Our target is the translation initiation factor Sui1 domain protein from Gemella: MNWFEITLIDGNRGLINLNNIVDIWKGLNDEYATISQVNGEEIEVPASEYDRLKRALDIKGYVLGGF

We start from this antibody Fv, with its heavy and light chains each numbered sequentially: VH: EVQLVQSGAEVKKPGDSLKISCKGSGYTFTDYRIGWVRQKPGKGLEWMGIIYPYVSFARYSPSSLGQVSISVDKSISTAYLQWSSLKASDTAMYYCARDRSRLIIVTPSVEFDYWGQGTLVTVSS VL: QSVLTQPPSVSAAPGQKVTISCSGSNSNIERFYVSWYQQLPETAPKLLIYEDSYRSSGIPDRFSGSKSGTSATLGITGLQTGDEADYYCGTFDYSTKAGVFGTGTKVTVL

Backbone model:
């Protein structure tokens, strides 16, 4: 299952497909993170959602940045 | 052992096309990004671009965008840097390098932990 | 302007300490991790420091990295002739959405 539910900056819920994601990135102290997609579209999420996705994807064994 | 092995040195003329390669081994190729770094004679390192092999998506520096093409062939764990028309100013050493960060979720960085041996490209009339 | 400025050269006697500064901005060094590379003559660069201050595998503890605000610093203690090389900082730059290297510093052992 490569679909994930996300919370957007406005509080609305959305879905992302990991097959379409280039990266999910944030500066060290940024309040928002950016989900970059292969079609050039970008989605902003709160920093808390970035942290949630990092843990959730790490637990599921998907590719994650950093060691 | 992680290795990045690049294609051999090239001597070209202005206007020639060229495709140089970087083959990765000793790790899961699609788990890591591959960057390309240029070093002109006597000069410093210049970040050119990076490719995300799992989605075959490349990002470029402003100076490289539209000047070169970065691609991969995942079936043979190989990244490429390609010019359609070389210029004398393209004379440089070209390195490929693996970014230590596994993707999808990153703090943006430049953290190249393994480097290829370099491919010297000489472009002269 | 080039975003990461380093001194062109530094030198010291064997056993001494040198420091190499890397000056950037709030669009790069302050916002993203800094890495450091050693390039020995006629060789590919080698990663020394990642995530501002962590040593890469096999790098002795006489190499250290630190960051404050928009500047990063590489320290080399117990300087050895084998440390003669060019050193580069690197980071991501938000304004260009690209990686960037510092201008490079040549270390000479006197």
């Amino acid at each position: 299952m490569n679909w994930f539910e996300i919370t957007l900056i406005d509080g609305n819920r959305g879905l992302i497909n990991l097959n379409n994601i280039v990266d999910i990135w944030k500066g060290l102290n940024d309040e928002y993170a950016t989900i970059s997609q292969v079609n050039g579209e970008e989605i902003e999420v709160p920093a808390s959602e970035y942290d949630r996705l990092k843990r959730a994807l790490d637990i599921k064994g998907y590719v994650l940045g950093g060691f | 052992e992680v290795q990045l092995v690049q294609s051999g040195a090239e001597v070209k003329k202005p206007g020639d096309s060229l495709k140089i390669s970087c083959k990765g081994s000793g790790y899961t190729f699609t788990d890591y990004r591959i960057g390309w770094v240029r070093q002109k004679p006597g000069k410093g390192l210049e970040w050119m671009g990076i490719i995300y092999p799992y989605v075959s998506f490349a990002r470029y520096s402003p100076s490289s965008l539209g000047q070169v093409s970065i691609s991969v062939d995942k079936s043979i764990s190989t990244a490429y840097l390609q010019w359609s028309s070389l210029k004398a100013s393209d004379t440089a050493m070209y390195y490929c390098a693996r970014d230590r960060s596994r993707l999808i979720i990153v703090t943006p960085s430049v953290e190249f932990d393994y480097w290829g041996q370099g491919t010297l490209v000489t472009v002269s009339s | 302007q080039s975003v990461l400025t380093q001194p062109p050269s530094v030198s010291a006697a064997p056993g001494q300490k040198v420091t190499i500064s890397c000056s950037g901005s709030n669009s790069n060094i302050e916002r993203f991790y800094v890495s450091w590379y050693q390039q020995l003559p006629e060789t590919a660069p080698k990663l020394l420091i990642y995530e501002d201050s962590y040593r890469s595998s096999g790098i002795p503890d006489r190499f250290s990295g630190s960051k404050s605000g928009t500047s990063a610093t590489l320290g080399i203690t117990g300087l050895q002739t084998g440390d003669e090389a060019d050193y580069y900082c690197g980071t991501f730059d938000y304004s260009t959405k690209a990686g960037v290297f510092g201008t490079g510093t040549k270390v000479t052992v006197l």

Every structure and binding outcome here is a computational prediction, not a measurement.

The first mutant combines heavy Y32F, S101G and I105T, and its predicted binding is much weaker than that of the starting design. Heavy Y32 and S101 have no lasting contact to lose, but heavy I105 nestles among target I24, Y50, L53, K54 and L57. A smaller, polar threonine probably suits that largely hydrophobic patch poorly. Still, the mutant cannot be placed reliably on the target, and we cannot separate its mutations.

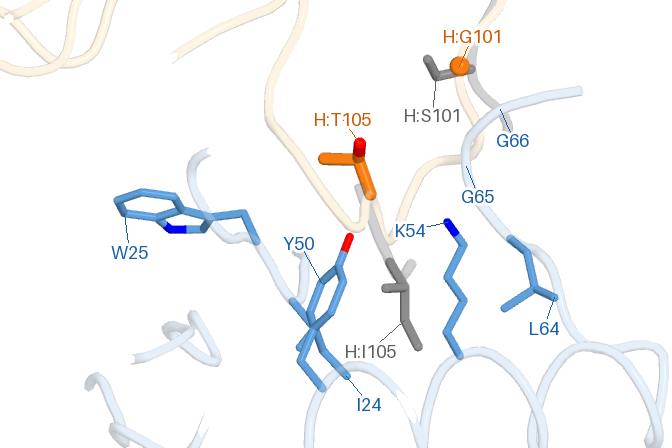
Heavy I105T and S101G are laid onto the earlier pose near target I24, Y50, K54 and L64, with old side chains gray, new ones orange and target residues blue. Dashes in these pictures mark polar contacts in a single prediction; a bond that most other predictions lack is treated as absent in the text.

Next comes heavy P108I, in CDR-H3, which is predicted to be harmful. Proline and isoleucine both rest against target W25, so the contacts do not explain the loss.

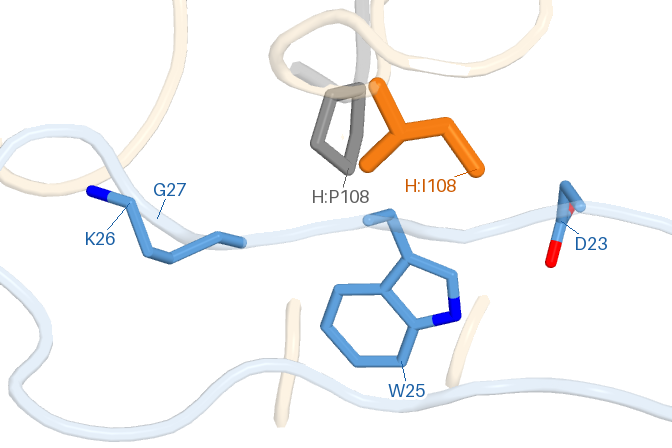
Heavy P108I is shown with target D23, W25, K26 and G27.

Heavy R100A, in the same loop, leaves the score about where it was. Neither arginine nor alanine holds on to the target. Elsewhere, heavy R33 meets target L64 and light K97 meets target W25, with no evident benefit. We keep the starting design.

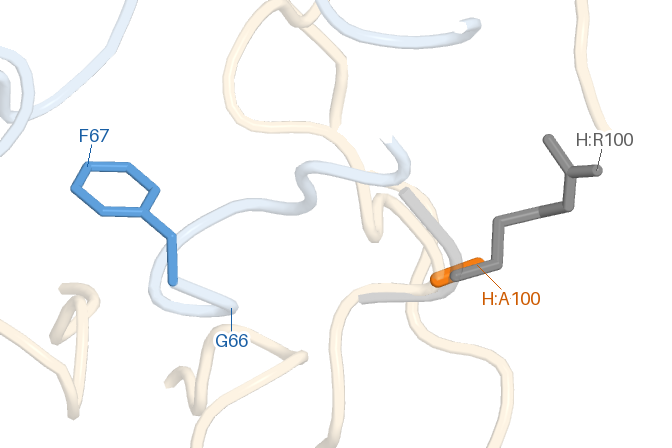
Heavy R100A appears beside target G66 and F67.

Now take heavy S101G, I104T and P108V together. The predicted effect is strongly negative, and no trustworthy binding arrangement emerges. Before the change, heavy I104 touches target L18, I21 and I24 and pairs its backbone with that of I24, while heavy P108 lies on target W25. Threonine could keep the backbone bond but offers less hydrophobic surface, which may be part of the problem.

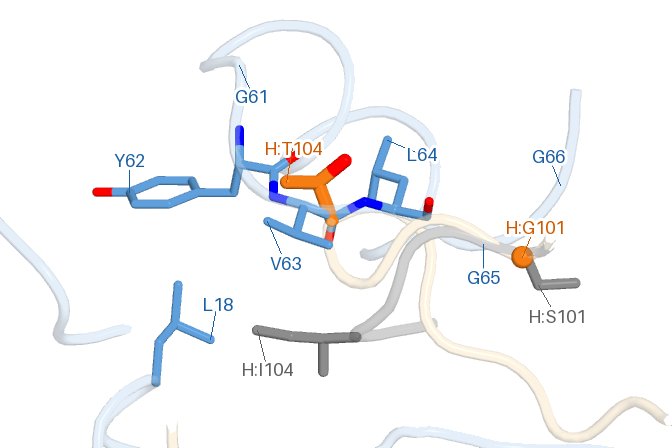
Heavy I104T and S101G are overlaid on the earlier pose, with target L18 and G61 through G66.

Heavy F57G, R102K and I105A, joined by light Y33L, are computed to be highly unfavorable. Originally, heavy F57 covers target V22 and V38, heavy R102 grazes target V63, and light Y33 leans on target L28. Glycine removes the heavy F57 ring, and alanine removes most of heavy I105. Lost hydrophobic packing is a reasonable guess, though the mutant's position is too uncertain to check.

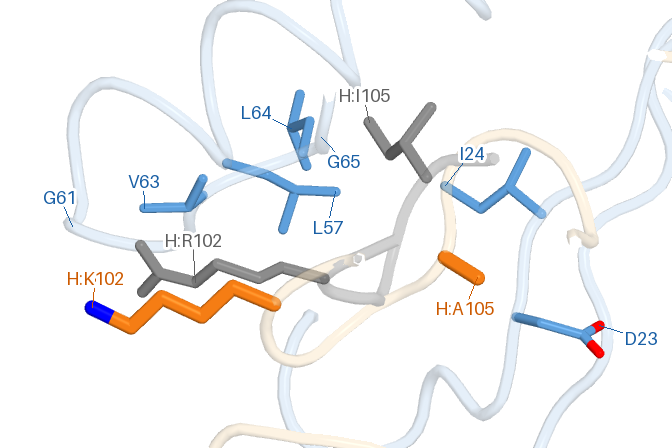
Heavy I105A and R102K are drawn with target I24, L57, V63 and L64.

With heavy T107I alone, predicted binding is stronger. Threonine at this CDR-H3 position touches target L28, and isoleucine keeps that contact while reaching target K26. The larger nonpolar side chain plausibly suits both the leucine and the hydrocarbon stem of the lysine. Heavy R33 also gains target L64, and light K97 gains target W25, but those contacts came with heavy R100A too and brought no advantage. This becomes the best design so far, and we build on it.

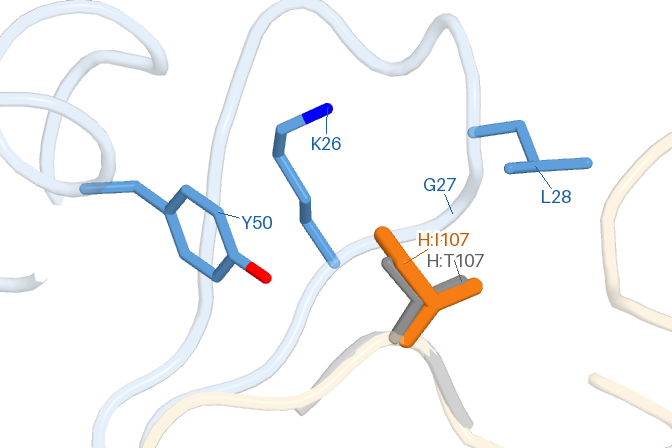
Heavy T107I is shown with target K26, G27, L28 and Y50.

Adding heavy Y52F and R59Y with light F32Y gives a mutant that is far inferior by the score and has no dependable pose. Heavy Y52 loses the hydroxyl suited to its hydrogen bond with target D23. Heavy R59, which hydrogen bonds to target S36, loses the charge behind its salt bridge to that same aspartate. Leaving the carboxylate without these partners may be costly, although light F32, against target W25 and G27, changes too.

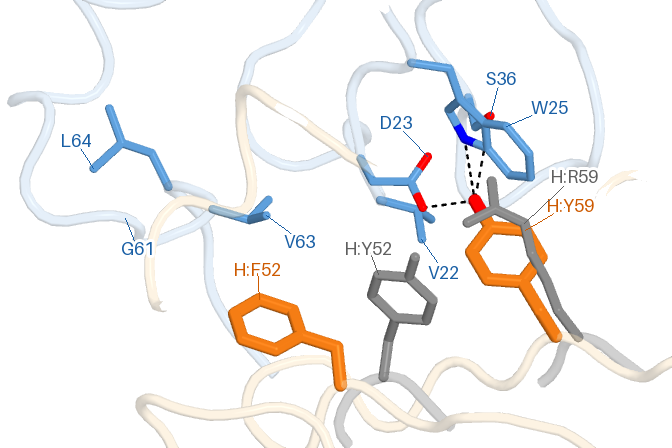
Heavy R59Y and Y52F appear with target V22, D23, W25 and S36.

Heavy Y54S and L103Q plus light R31F are predicted to be very harmful. In the best design so far, heavy Y54 bonds to the backbone of target V22 and lies against L64, G65 and F67, while heavy L103 only brushes the target. Light R31 forms a salt bridge with target D30. The mutant gives up both that ring and that charge, but without a credible complex we cannot say what matters most.

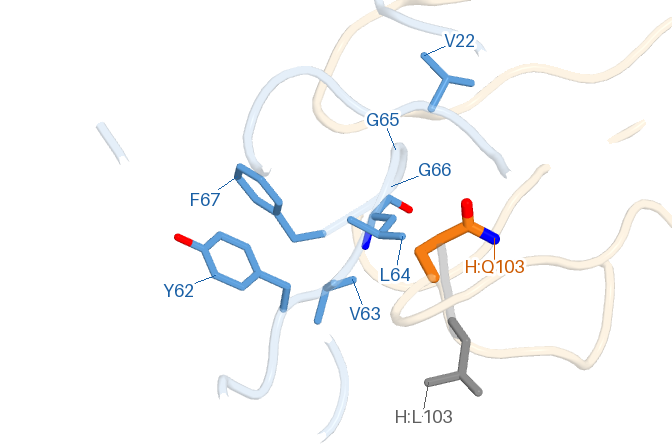
Heavy L103Q is drawn with target V22 and Y62 through F67.

For heavy R33Y, F57I, S101G and I107E, predicted binding is much weaker, and the placement is again uncertain. The original residues meet target L64, V22, V38, K26 and L28. Glutamate puts a charge where isoleucine was favorable, which could contribute, but all three heavy CDRs change at once.

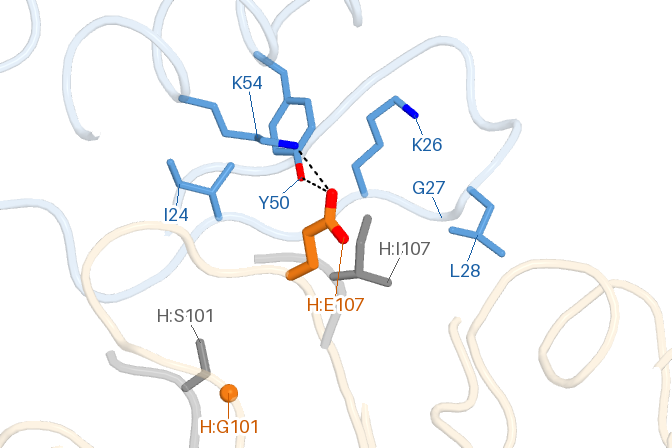
Heavy I107E and S101G are shown with target K26, G27, L28 and Y50.

Consider heavy Y54H, V106G and I107T, whose combined predicted effect is roughly neutral. The histidine bonds to the backbone of target I21 instead of V22, and touches V22 and G65. Glycine gives up valine's contact with target W25 yet keeps the backbone bonds to I24, K26 and Y50, which need no binder side chain. Threonine stays on target L28 and hydrogen bonds to the K26 backbone. Since this reverses a helpful mutation, the others may be compensating. The mutant is not carried forward.

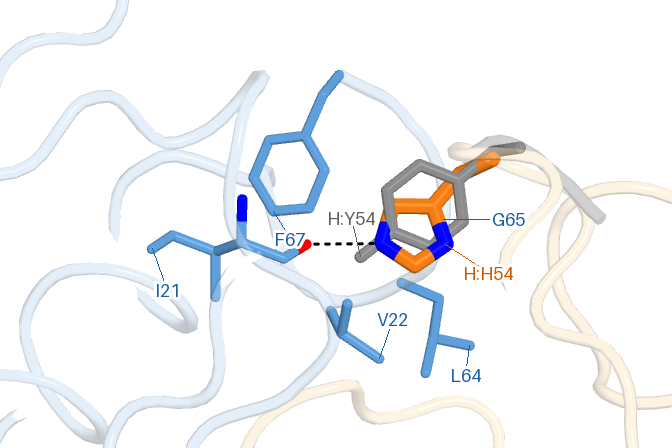
Heavy Y54H appears among target I21, V22, L64, G65 and F67.

Heavy Y52S, in CDR-H2, is predicted to be harmless but no improvement. Tyrosine sits against target V22 and D23 and hydrogen bonds to the latter, whereas serine hardly reaches V22. Meanwhile heavy R33 forms a salt bridge with target D23, perhaps making up the difference. We keep the tyrosine.

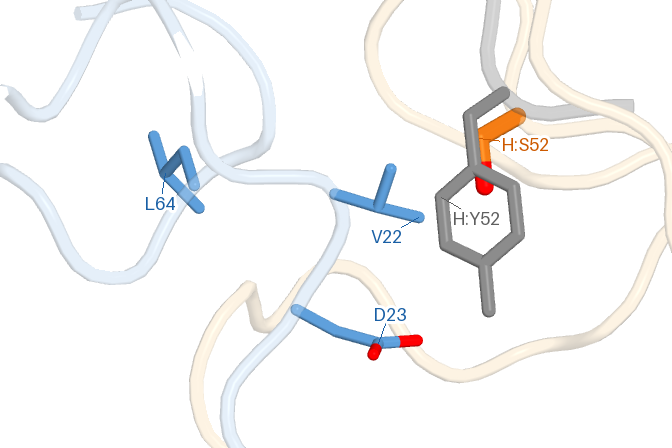
Heavy Y52S is drawn beside target V22, D23 and L64.

The mutant with heavy D31H, Y54H and R102H is superior by the score. Heavy position 31 only skims the target before and after. Heavy H54 again bonds to the target I21 backbone and touches V22, leaving L64, G65 and F67. Heavy H102 gives up arginine's contact with target V63 and backbone bond to L64, and just grazes Y62. Elsewhere, heavy V55 gains target V22 and heavy I104 gains target D23, while heavy R33 and light K97 lose their packing. A better fit around target I21 to D23 is possible, but no single histidine earns the credit. All three join heavy T107I in the best design so far.

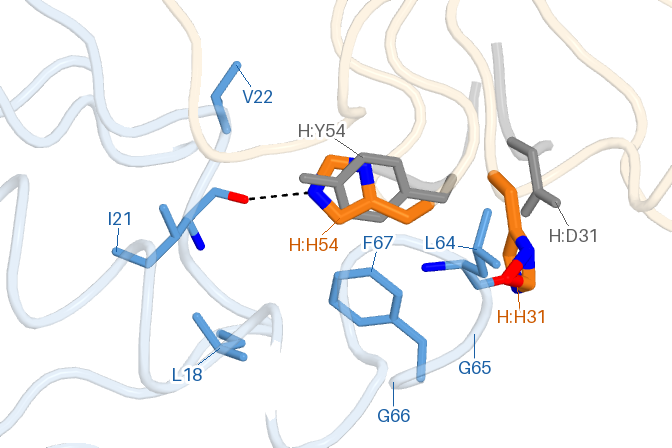
Heavy Y54H and D31H are shown with target I21, V22, L64 and G65.

Heavy I105Y and I107F with light Y94V are computed to be strongly unfavorable. The new tyrosine leaves the patch between target I24 and the helix carrying Y50, and lands on L64. Heavy F107 loses target L28 and scarcely meets K26, although light V94 still touches target W25. Heavy I104 also loses its backbone bond to target I24, and a new salt bridge from light K97 to target E42 does not rescue the mutant. The rings may be too bulky for the loop to seat properly.

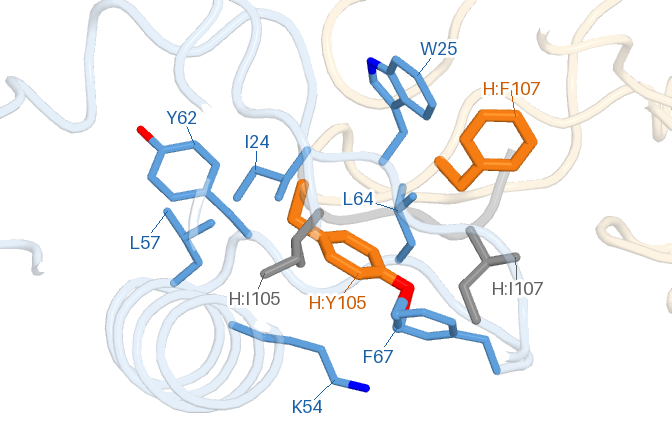
Heavy I105Y and I107F appear with target I24, W25, K54, L57 and L64.

Now we have heavy F29I, R100P, V106G and P108E, and the predicted effect is positive. Heavy position 29 stays out of contact. Where arginine had no stable partner, heavy P100 rests on target F67 and forms a backbone bond with G66. Heavy G106 loses target W25 and Y50 but keeps its backbone pairing with I24 and K26. Heavy E108 still touches target W25 and adds a backbone bond to K26, possibly because glutamate has the amide hydrogen that proline lacks. Its negative charge near target D23, however, is a potential cost.

Nearby, heavy H102 gains a hydrogen bond to target D23 and heavy H54 bonds to the target V22 backbone, while heavy I104 loses some packing. Extended backbone pairing may explain the gain, though only the combination is tested. We carry all four mutations forward.

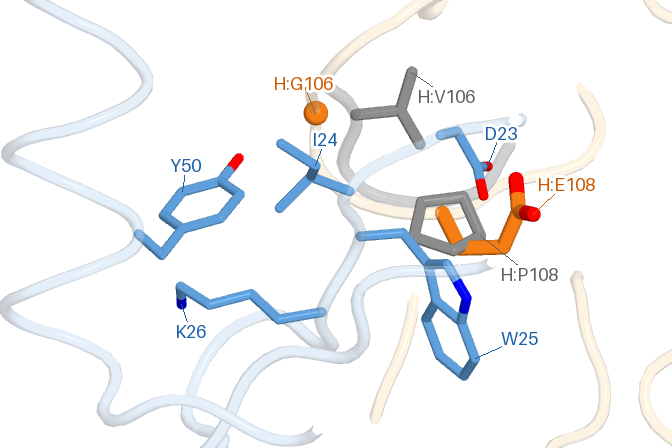
Heavy V106G and P108E are drawn with target D23 through K26 and Y50.

With heavy P100L, I105S and I107P, predicted binding is far weaker. Leucine loses the hold on target G66 and F67, serine only skims target Y50 and K54, and proline keeps target L28 but loses K26, G27 and the bond to Y50. Heavy I104 gains some packing but loses its backbone bond to target I24. The loop appears to loosen in several places.

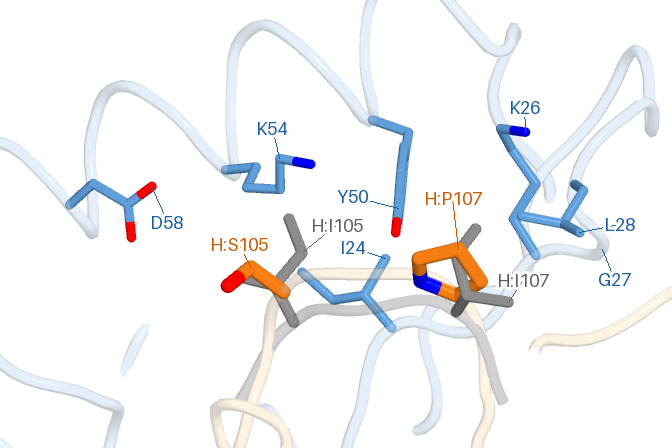
Heavy I105S and I107P are shown with target I24, K26, L28, Y50 and K54.

Heavy I105T on its own is far inferior by the score. Isoleucine's packing against target I24, Y50, L53, K54 and L57 dwindles to a faint touch on Y50 and K54, and heavy P100 lets go of target G66 and F67. Here one mutation is enough for a large loss, which suggests that this patch needs a well-fitting hydrophobic side chain.

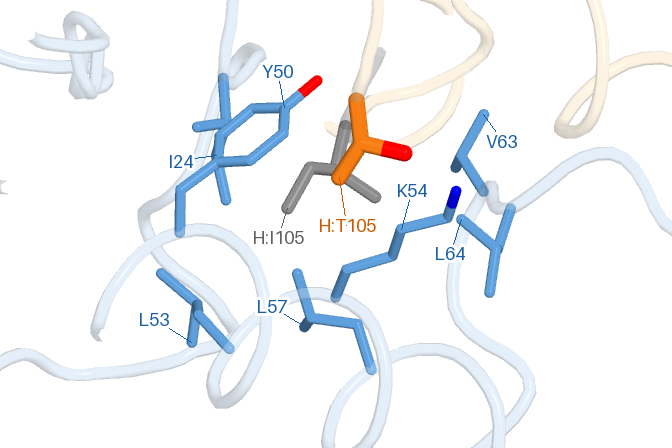
Heavy I105T appears with target I24, Y50, L53, K54 and L57.

The best design overall carries heavy F29I, D31H, Y54H, R100P, R102H, V106G, T107I and P108E, with the light chain unchanged. It is far superior to the start by the score, and its interface is predicted with confidence.

Here is its sequence: VH: EVQLVQSGAEVKKPGDSLKISCKGSGYTITHYRIGWVRQKPGKGLEWMGIIYPHVSFARYSPSSLGQVSISVDKSISTAYLQWSSLKASDTAMYYCARDPSHLIIGIESVEFDYWGQGTLVTVSS VL: QSVLTQPPSVSAAPGQKVTISCSGSNSNIERFYVSWYQQLPETAPKLLIYEDSYRSSGIPDRFSGSKSGTSATLGITGLQTGDEADYYCGTFDYSTKAGVFGTGTKVTVL

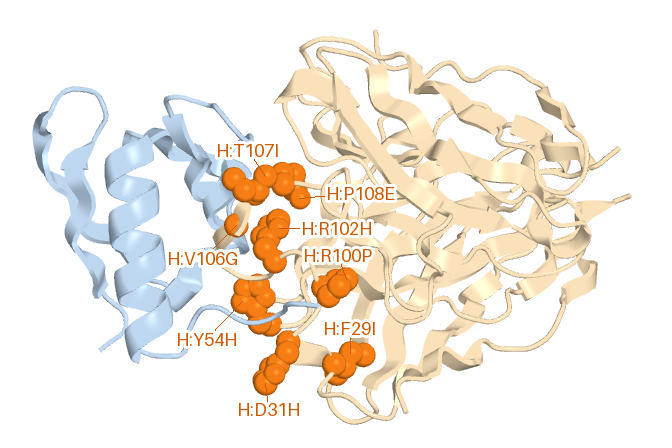
The whole final complex shows the target in pale blue and the binder in pale orange, with side chains that differ from the start as orange spheres.

So what does this target want from a binder? The predictions favor a CDR-H3 whose backbone, at heavy positions 104, 106 and 108, pairs with target I24 and K26. They favor isoleucine at heavy 105, in the hydrophobic patch beside the target helix, and at heavy 107, against target K26 and L28. Glycine can serve at heavy 106. Heavy P100, E108 and the histidines are supported only in combination.

Around that loop, the favored models keep hydrophobic heavy V55 and F57 on target V22 and V38, and give target D23 positive or hydrogen-bonding partners such as heavy R59, with heavy Y52 replaceable by serine. Light-chain aromatics cover target W25 and L28, and light R31 pairs its charge with target D30.

The predictions argue against threonine at heavy 105 and isoleucine at heavy 108. On the less certain evidence of combined mutations, they also discourage small or aromatic residues at heavy 105, and stripping several of the surrounding rings and charges at once.